# Fitting a minibinder to a winged helix-turn-helix protein

The target is a winged helix-turn-helix domain-containing protein from Desulfobacterales: MGQIDDDKREGKEAMKKLRNERKQFIKAAAVKMKEQKKVIKAIKEQIKDNPGTVPEIAEGTGIQTSEVLWYLASLKKFGQIVEGEKDGAYFRYELVETEQEEAA

The starting design is a 92-residue minibinder: SRREELKKELGETALAFLEILSRVDPKKAKRIKRQADEAEEFFYLAYLNMSFFLDEYADRLSPEEIEKAKDITARFMFLLLEYEEVKEEEAQ

In silico complex, binder last:
Amino acid sequence: MGQIDDDKREGKEAMKKLRNERKQFIKAAAVKMKEQKKVIKAIKEQIKDNPGTVPEIAEGTGIQTSEVLWYLASLKKFGQIVEGEKDGAYFRYELVETEQEEAA
Amino acid sequence: SRREELKKELGETALAFLEILSRVDPKKAKRIKRQADEAEEFFYLAYLNMSFFLDEYADRLSPEEIEKAKDITARFMFLLLEYEEVKEEEAQ
């Protein structure tokens, strides 16, 4: 077995390792996307009929407050919720009408 | 088409992320580009790397870069979610 054959074998093993890492990363990304979709849905359901503050949303959904803060900031930035009435130091977040289920 | 518009925006947003990443970890940014055989693989790999970026690199980033990375991640997440919805609608 020559040095060239050893280099080819090492190249194949490196490519196989990269493909396996790629598959693991893509799988992890899909799982995370499904989790984020569930979190967004849970937050929207929580405030659909009752605008809520960050602590209220965290308590009602079981989602950590830091995550709720990030999702609310993101949802607000992308036009899916708005800050409503202020309740003490916190705003009550509400869905934008276009994000609510259509009343028919 | 909306699907092609979303692919373009996803690509641009992912490249903006890689620009920040390449400043602090150019080998990883290059690896992400090489690992993807198709646009969708690139989107998912970029998305995963965005998800851990601040945990790994926040102490090497300016406050402006941190806020930019947060904005990029949020934008990319919503674009990717919409892209998947449009894909499903077109497949039916």

The site is mostly helical. One stretch of the target, from Leu18 to Ile40, mixes nonpolar Phe25, Ile26 and Met33 with charged Glu21 and Arg22. A second presents Trp70, Tyr71, Ser74, Leu75, Lys77 and Phe78, with Gln80 in a loop.

All structures and all effects on binding are computed, not measured. Each step makes substitutions in the current lead, the best binder design so far. At first this is the starting design, which has no reliable placement on the target.

## 1. Glu41→Asp

Is the Glu41→Asp variant expected to bind more strongly or more weakly than the starting design?

Prediction: More strongly, and it becomes the current lead.

The binder now takes a defined position, with Asp41 in helix 3 forming a salt bridge to target Arg22 and resting against target Ile26. Aspartate keeps the charge on a shorter side chain, which may hold it better placed for the arginine.

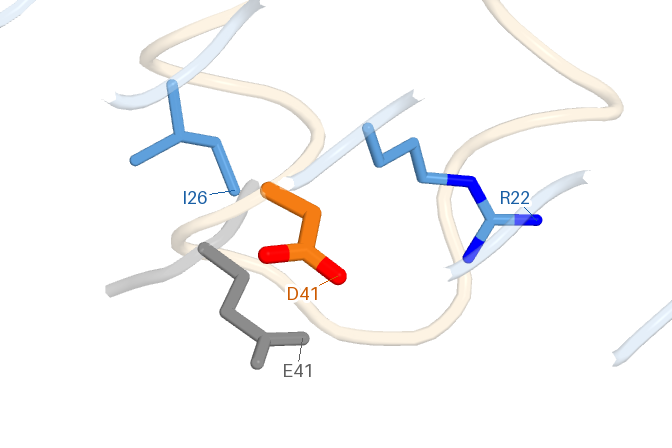
Glu41→Asp beside target Arg22 and Ile26, with the old side chain gray, the new one orange and target residues blue. Here and below, any dashes link polar atoms that lie close in one sampled model; the text goes by what most predictions agree on, which may be fewer bonds.

## 2. Ala74→Arg/Leu80→Val

What verdict would you give Ala74→Arg/Leu80→Val?

Prediction: Unfavourable; modelled binding goes down, and the lead stays.

In the lead's helix 4, Ala74 sits against target Trp70 and Leu80 against target Met33. With one enlarged and charged and the other shortened, the binder's placement becomes uncertain. Either could be responsible.

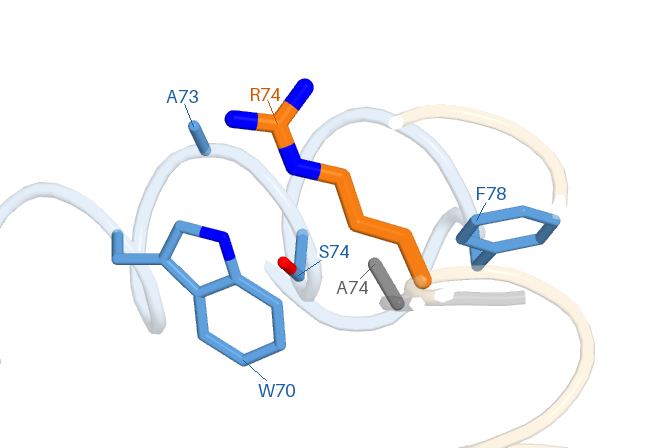
Ala74→Arg with target Trp70, Ala73, Ser74 and Phe78.

## 3. Arg75→Met/Phe78→Gln

Is any binding benefit expected from Arg75→Met/Phe78→Gln?

Prediction: None. The pair is a large liability and is dropped.

Binder Arg75 lies against target Phe78, while the binder's own Phe78 meets target Ser74, Leu75 and Phe78. The variant has no dependable pose. Polar glutamine probably suits this largely nonpolar patch poorly, though losing the arginine may also matter.

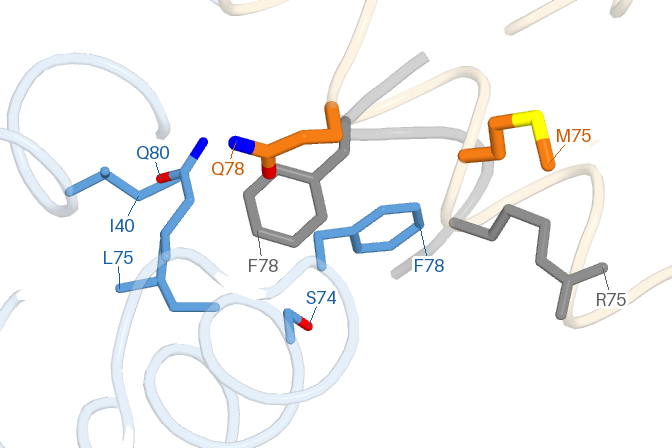
Arg75→Met/Phe78→Gln with target Ser74, Leu75 and Phe78.

## 4. Tyr44→Lys/Phe78→Met

Would Tyr44→Lys/Phe78→Met be predicted to bind less well than the current lead?

Prediction: Yes, far less well, so the lead is unchanged.

The binder gives up two aromatic rings, Tyr44 against target Ile26 and Phe78 against the patch around target Leu75, and no longer docks convincingly. Lysine brings charge to a nonpolar contact, whereas methionine remains hydrophobic, but this step cannot separate their effects.

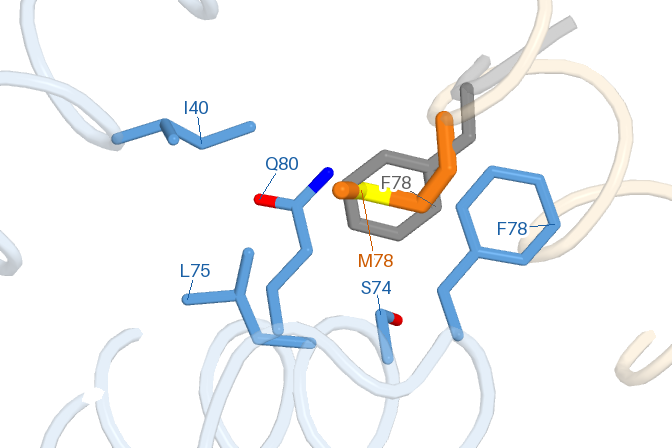
Phe78→Met with target Ile40, Ser74, Leu75 and Phe78.

## 5. Ala74→Arg

Does the variant with Ala74→Arg alone lose predicted affinity?

Prediction: Yes, affinity is lost, and the substitution is set aside.

Replacing the small alanine that touches target Trp70 is enough to unsettle the pose. A long, charged side chain seems hard to accommodate there in this particular lead.

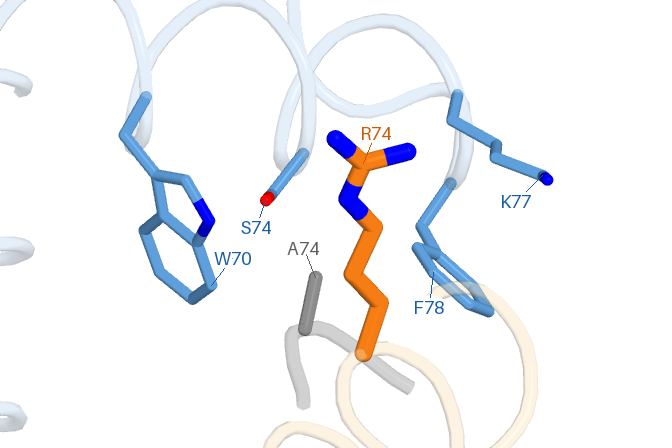
Ala74→Arg with target Trp70, Ser74, Lys77 and Phe78.

## 6. Met50→Ala/Phe78→Met

Is Met50→Ala/Phe78→Met a good idea or a bad one?

Prediction: A good one; computed affinity rises, and both substitutions are carried forward.

Binder Met78 keeps the contacts with target Leu75 and Phe78 and reaches target Gln80, while target Ser74 now meets binder Ala74 instead. Binder position 50 has no lasting target contact before or after, so any effect there is presumably indirect. Neither substitution can take sole credit, but the tolerance of methionine points to Lys44 as the likelier problem in step 4.

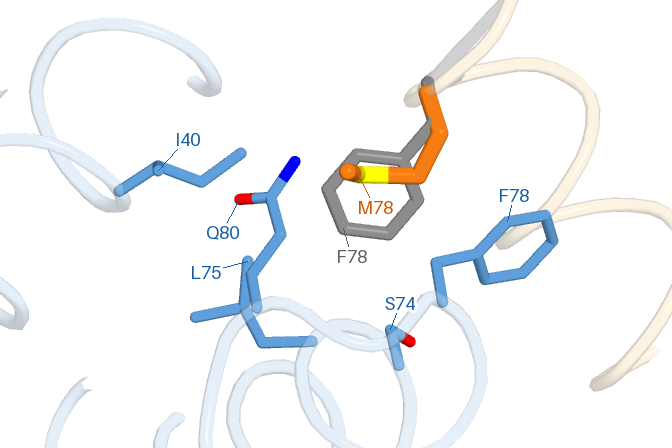
Phe78→Met with target Ser74, Leu75, Phe78 and Gln80.

## 7. Gln35→Glu/Glu84→Leu

Should we expect Gln35→Glu/Glu84→Leu to give a stronger binder or a weaker one?

Prediction: A much weaker one, which is discarded.

In the lead, Gln35 of helix 2 touches target Phe25 and makes a backbone hydrogen bond to target Arg22, and binder Glu84 rests on target Met33. The variant cannot be placed reliably. A negative charge near target Glu21 and Phe25 may be unwelcome, although Leu84 could share the blame.

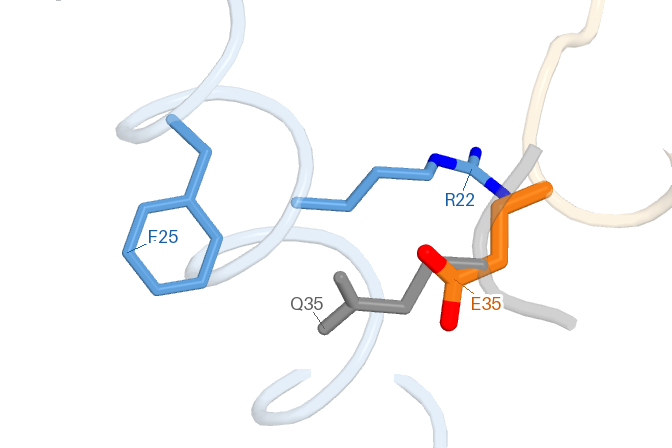
Gln35→Glu with target Arg22 and Phe25.

## 8. Lys70→Val/Met77→Trp

How would you judge Lys70→Val/Met77→Trp?

Prediction: Very unfavourable; modelled binding falls sharply, and neither is kept.

Binder Lys70 only grazes target Trp70, but binder Met77 nestles among target Gln36, Ile40, Trp70 and Tyr71. A bulky, rigid tryptophan probably cannot fit where flexible methionine does, which would explain why no clear pose remains. The valine's share is untested.

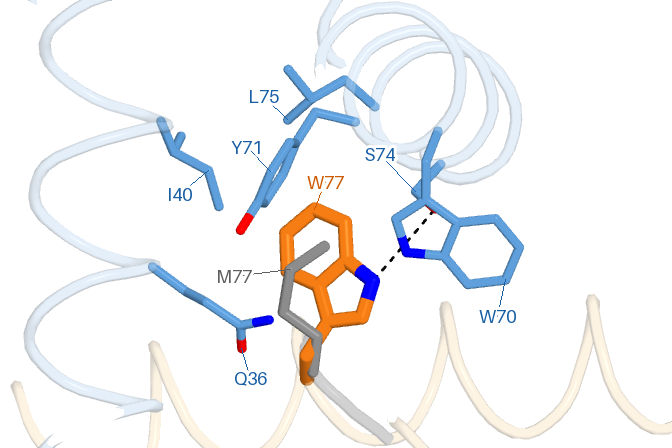
Met77→Trp with target Gln36, Ile40, Trp70 and Tyr71.

## 9. Arg31→Tyr/Gln35→Leu

Does Arg31→Tyr/Gln35→Leu offer any benefit?

Prediction: Yes, a computed gain in binding, and both join the lead.

Where binder Arg31 has no persistent contact, Tyr31 hydrogen-bonds to target Glu21 and leans on target Phe25. Binder Leu35 keeps the backbone hydrogen bond and spreads across target Leu18, Glu21, Arg22 and Phe25.

Elsewhere, binder Asp37 loses its salt bridge to target Arg22, and binder Tyr44 and Ala74 lose touch with target Ala29 and Ser74, respectively. Better nonpolar coverage by helix 2 appears to outweigh these losses.

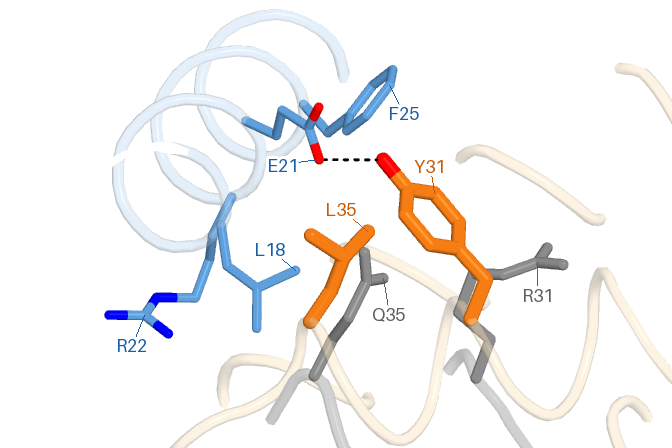
Arg31→Tyr/Gln35→Leu with target Leu18, Glu21, Arg22 and Phe25.

## 10. Asp71→Ser

Would you expect Asp71→Ser to weaken binding?

Prediction: No, the variant binds about as well, and the lead keeps Asp71.

A salt bridge to target Lys77 becomes a hydrogen bond to the same lysine. A neutral polar partner seems sufficient here.

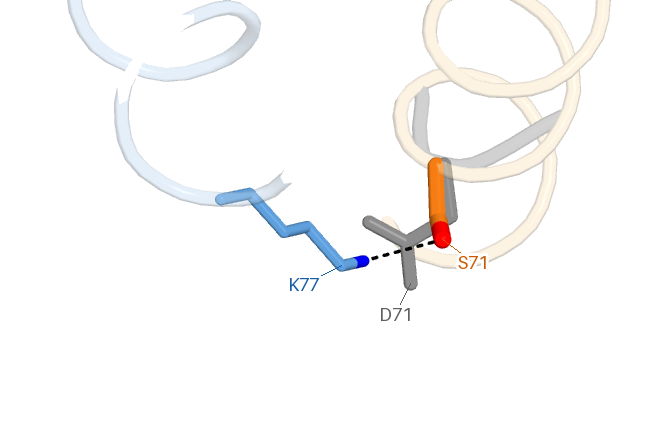
Asp71→Ser with target Lys77.

## 11. Tyr31→Arg/Asp37→Glu

Does Tyr31→Arg/Asp37→Glu cost any computed affinity?

Prediction: No, affinity is roughly preserved. The lead stays as it is.

Binder Arg31 replaces tyrosine's hydrogen bond to target Glu21 with a salt bridge, but gives up the contact with target Phe25. In the binder's loop, the longer Glu37 still touches target Arg22 and adds a salt bridge, while binder Leu79 picks up target Phe78. These gains may offset the lost ring.

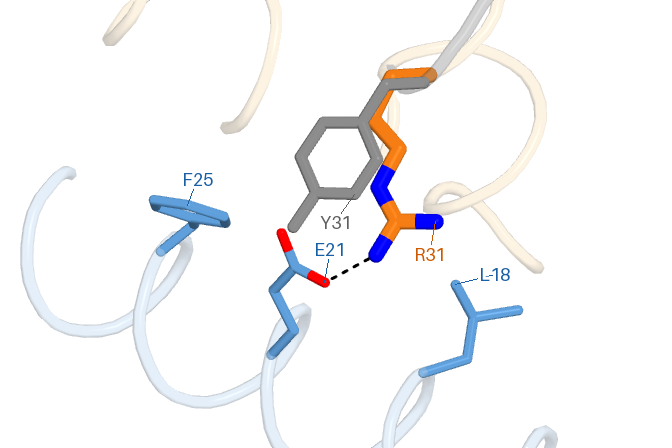
Tyr31→Arg with target Leu18, Glu21 and Phe25.

## 12. Met77→Glu/Met78→Ala

Met77→Glu/Met78→Ala: good idea or bad?

Prediction: Bad; modelled binding drops steeply, so both methionines stay.

Glutamate puts a charge where binder Met77 fits among target Ile40, Trp70 and Tyr71. Alanine removes most of the side chain covering target Leu75 and Phe78. No trustworthy pose survives, plausibly because neighbouring hydrophobic contacts are stripped away together.

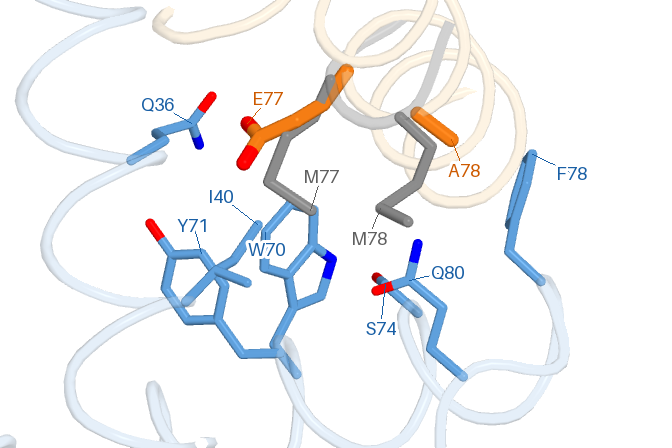
Met77→Glu/Met78→Ala laid onto the lead's pose, with target Ile40, Trp70, Tyr71 and Phe78.

## 13. Met78→Phe

Is Met78→Phe predicted to make the binder stronger or weaker?

Prediction: Neither; it binds about equally, and Met78 remains.

Both side chains contact target Leu75 and Phe78, and phenylalanine also reaches target Ser74. Either large hydrophobic residue appears to serve. This hints that Met50→Ala contributes to the gain in step 6, though the lead has changed since then.

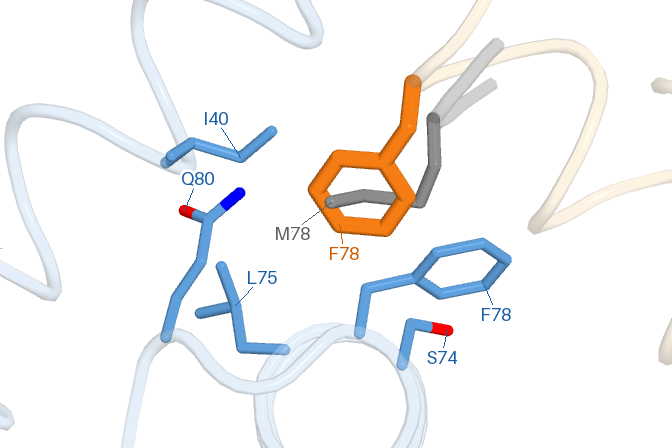
Met78→Phe with target Ser74, Leu75 and Phe78.

## 14. Leu35→Glu/Leu48→Ile

What is your verdict on Leu35→Glu/Leu48→Ile?

Prediction: Unfavourable; computed binding declines, and the pair is dropped.

Binder Glu35 retains the backbone hydrogen bond to target Arg22 but none of leucine's packing. Binder Tyr31 also loses its hydrogen bond to target Glu21, and target Arg22 trades packing against binder Asp41 for binder Leu45.

Binder Ile48 keeps leucine's contacts with target Phe25, Ala28 and Ala29 and adds target Lys32. Glutamate at position 35, also present in step 7, is therefore the likelier cause.

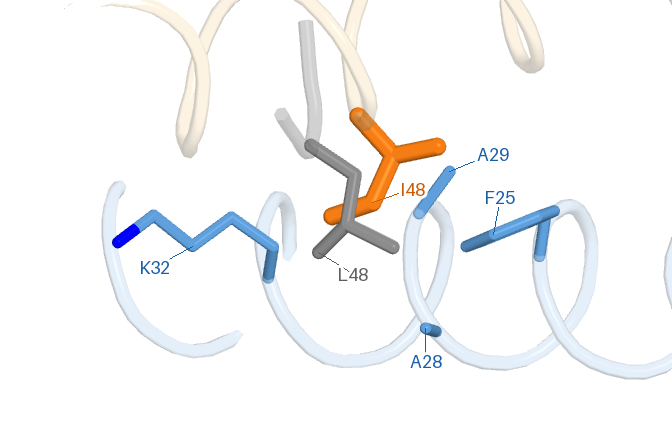
Leu48→Ile with target Phe25, Ala28, Ala29 and Lys32.

## 15. Arg34→Glu/Leu45→Ile

Is there anything to gain from Arg34→Glu/Leu45→Ile?

Prediction: Yes, modelled binding improves, and this becomes the current lead.

Binder position 34 only brushes target Leu18 with either side chain. Binder Leu45 sits against target Phe25 and Ile26, whereas Ile45 just skims those two and target Arg22. Binder Leu79 gains a contact with target Phe78, but it does so in step 11 without a net benefit. The contacts do not readily explain this result.

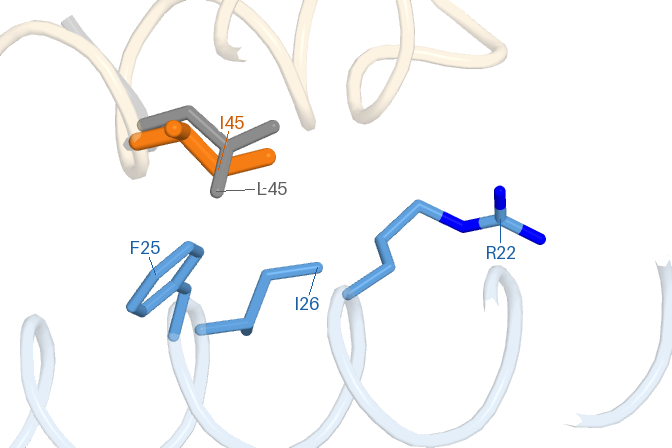
Leu45→Ile with target Arg22, Phe25 and Ile26.

## 16. Tyr47→Ile/Asp71→Glu

Is Tyr47→Ile/Asp71→Glu expected to bind less well than the current lead?

Prediction: Yes, far less well, and neither substitution is retained.

Binder Tyr47 lies across target Ala29, Lys32 and Met33, hydrogen-bonding to target Gln36 and the backbone of target Met33. Isoleucine has neither the reach nor the hydroxyl for this, and the variant finds no settled position. Glu71 might disturb the salt bridge to target Lys77, but that position tolerates serine, so the lost tyrosine is the main suspect.

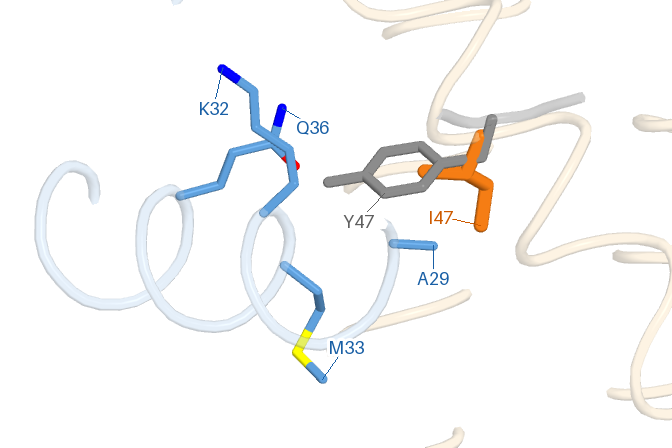
Tyr47→Ile with target Ala29, Lys32, Met33 and Gln36.

## 17. Ala16→Ser/Ala74→Arg

Does Ala16→Ser/Ala74→Arg reduce predicted affinity?

Prediction: No, affinity holds about level, and the lead is unchanged.

Binder position 16, in helix 1, makes no consistent target contact either way. Binder Arg74 keeps alanine's contacts with target Trp70 and Ser74 and hydrogen-bonds to that serine, which binder Met78 now touches too. The same arginine is harmful in step 5. The substitutions accepted since then may let the interface accommodate it, although a role for Ser16 cannot be excluded.

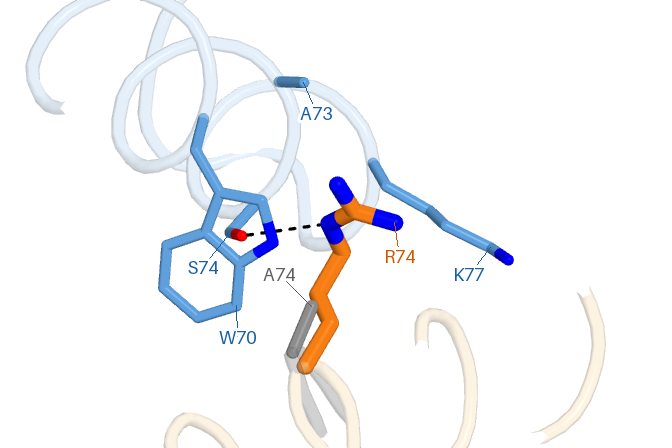
Ala74→Arg with target Trp70, Ala73, Ser74 and Lys77.

## The resulting design

The best design overall comes from step 15: SRREELKKELGETALAFLEILSRVDPKKAKYIKELADEAEDFFYIAYLNASFFLDEYADRLSPEEIEKAKDITARFMMLLLEYEEVKEEEAQ

It carries Arg31→Tyr/Arg34→Glu/Gln35→Leu/Glu41→Asp/Leu45→Ile/Met50→Ala/Phe78→Met. It is predicted to bind far better than the starting design, with a confidently modelled interface.

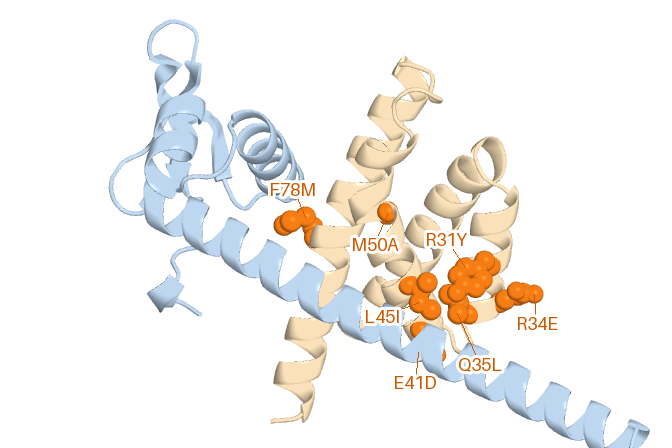
The final complex, with the target pale blue, the binder pale orange and side chains that differ from the start as orange spheres.

## What this target wants from a binder

On binder helix 4, the predictions favour flexible, hydrophobic methionine at 77, among target Ile40, Trp70 and Tyr71, and methionine or phenylalanine at 78, against target Leu75 and Phe78. Binder position 71 can meet target Lys77 with aspartate or serine. Alanine is the safer choice at 74, where tolerance of arginine depends on the rest of the binder.

On helix 3, they favour aspartate at 41, paired with target Arg22, and tyrosines at 44 and 47 against target Met33, with Tyr47 also supplying hydrogen bonds. On helix 2, they favour leucine at 35, covering target Leu18 and Phe25. Binder position 31 can engage target Glu21 with tyrosine, or with arginine when Glu37 accompanies it.

The predictions argue against glutamate at binder position 35, lysine at 44, isoleucine at 47, tryptophan or glutamate at 77, and glutamine or alanine at 78. Each appears only alongside another substitution, so these cautions are inferences, but they share a theme: keep the target's nonpolar patches covered by well-fitting hydrophobic side chains.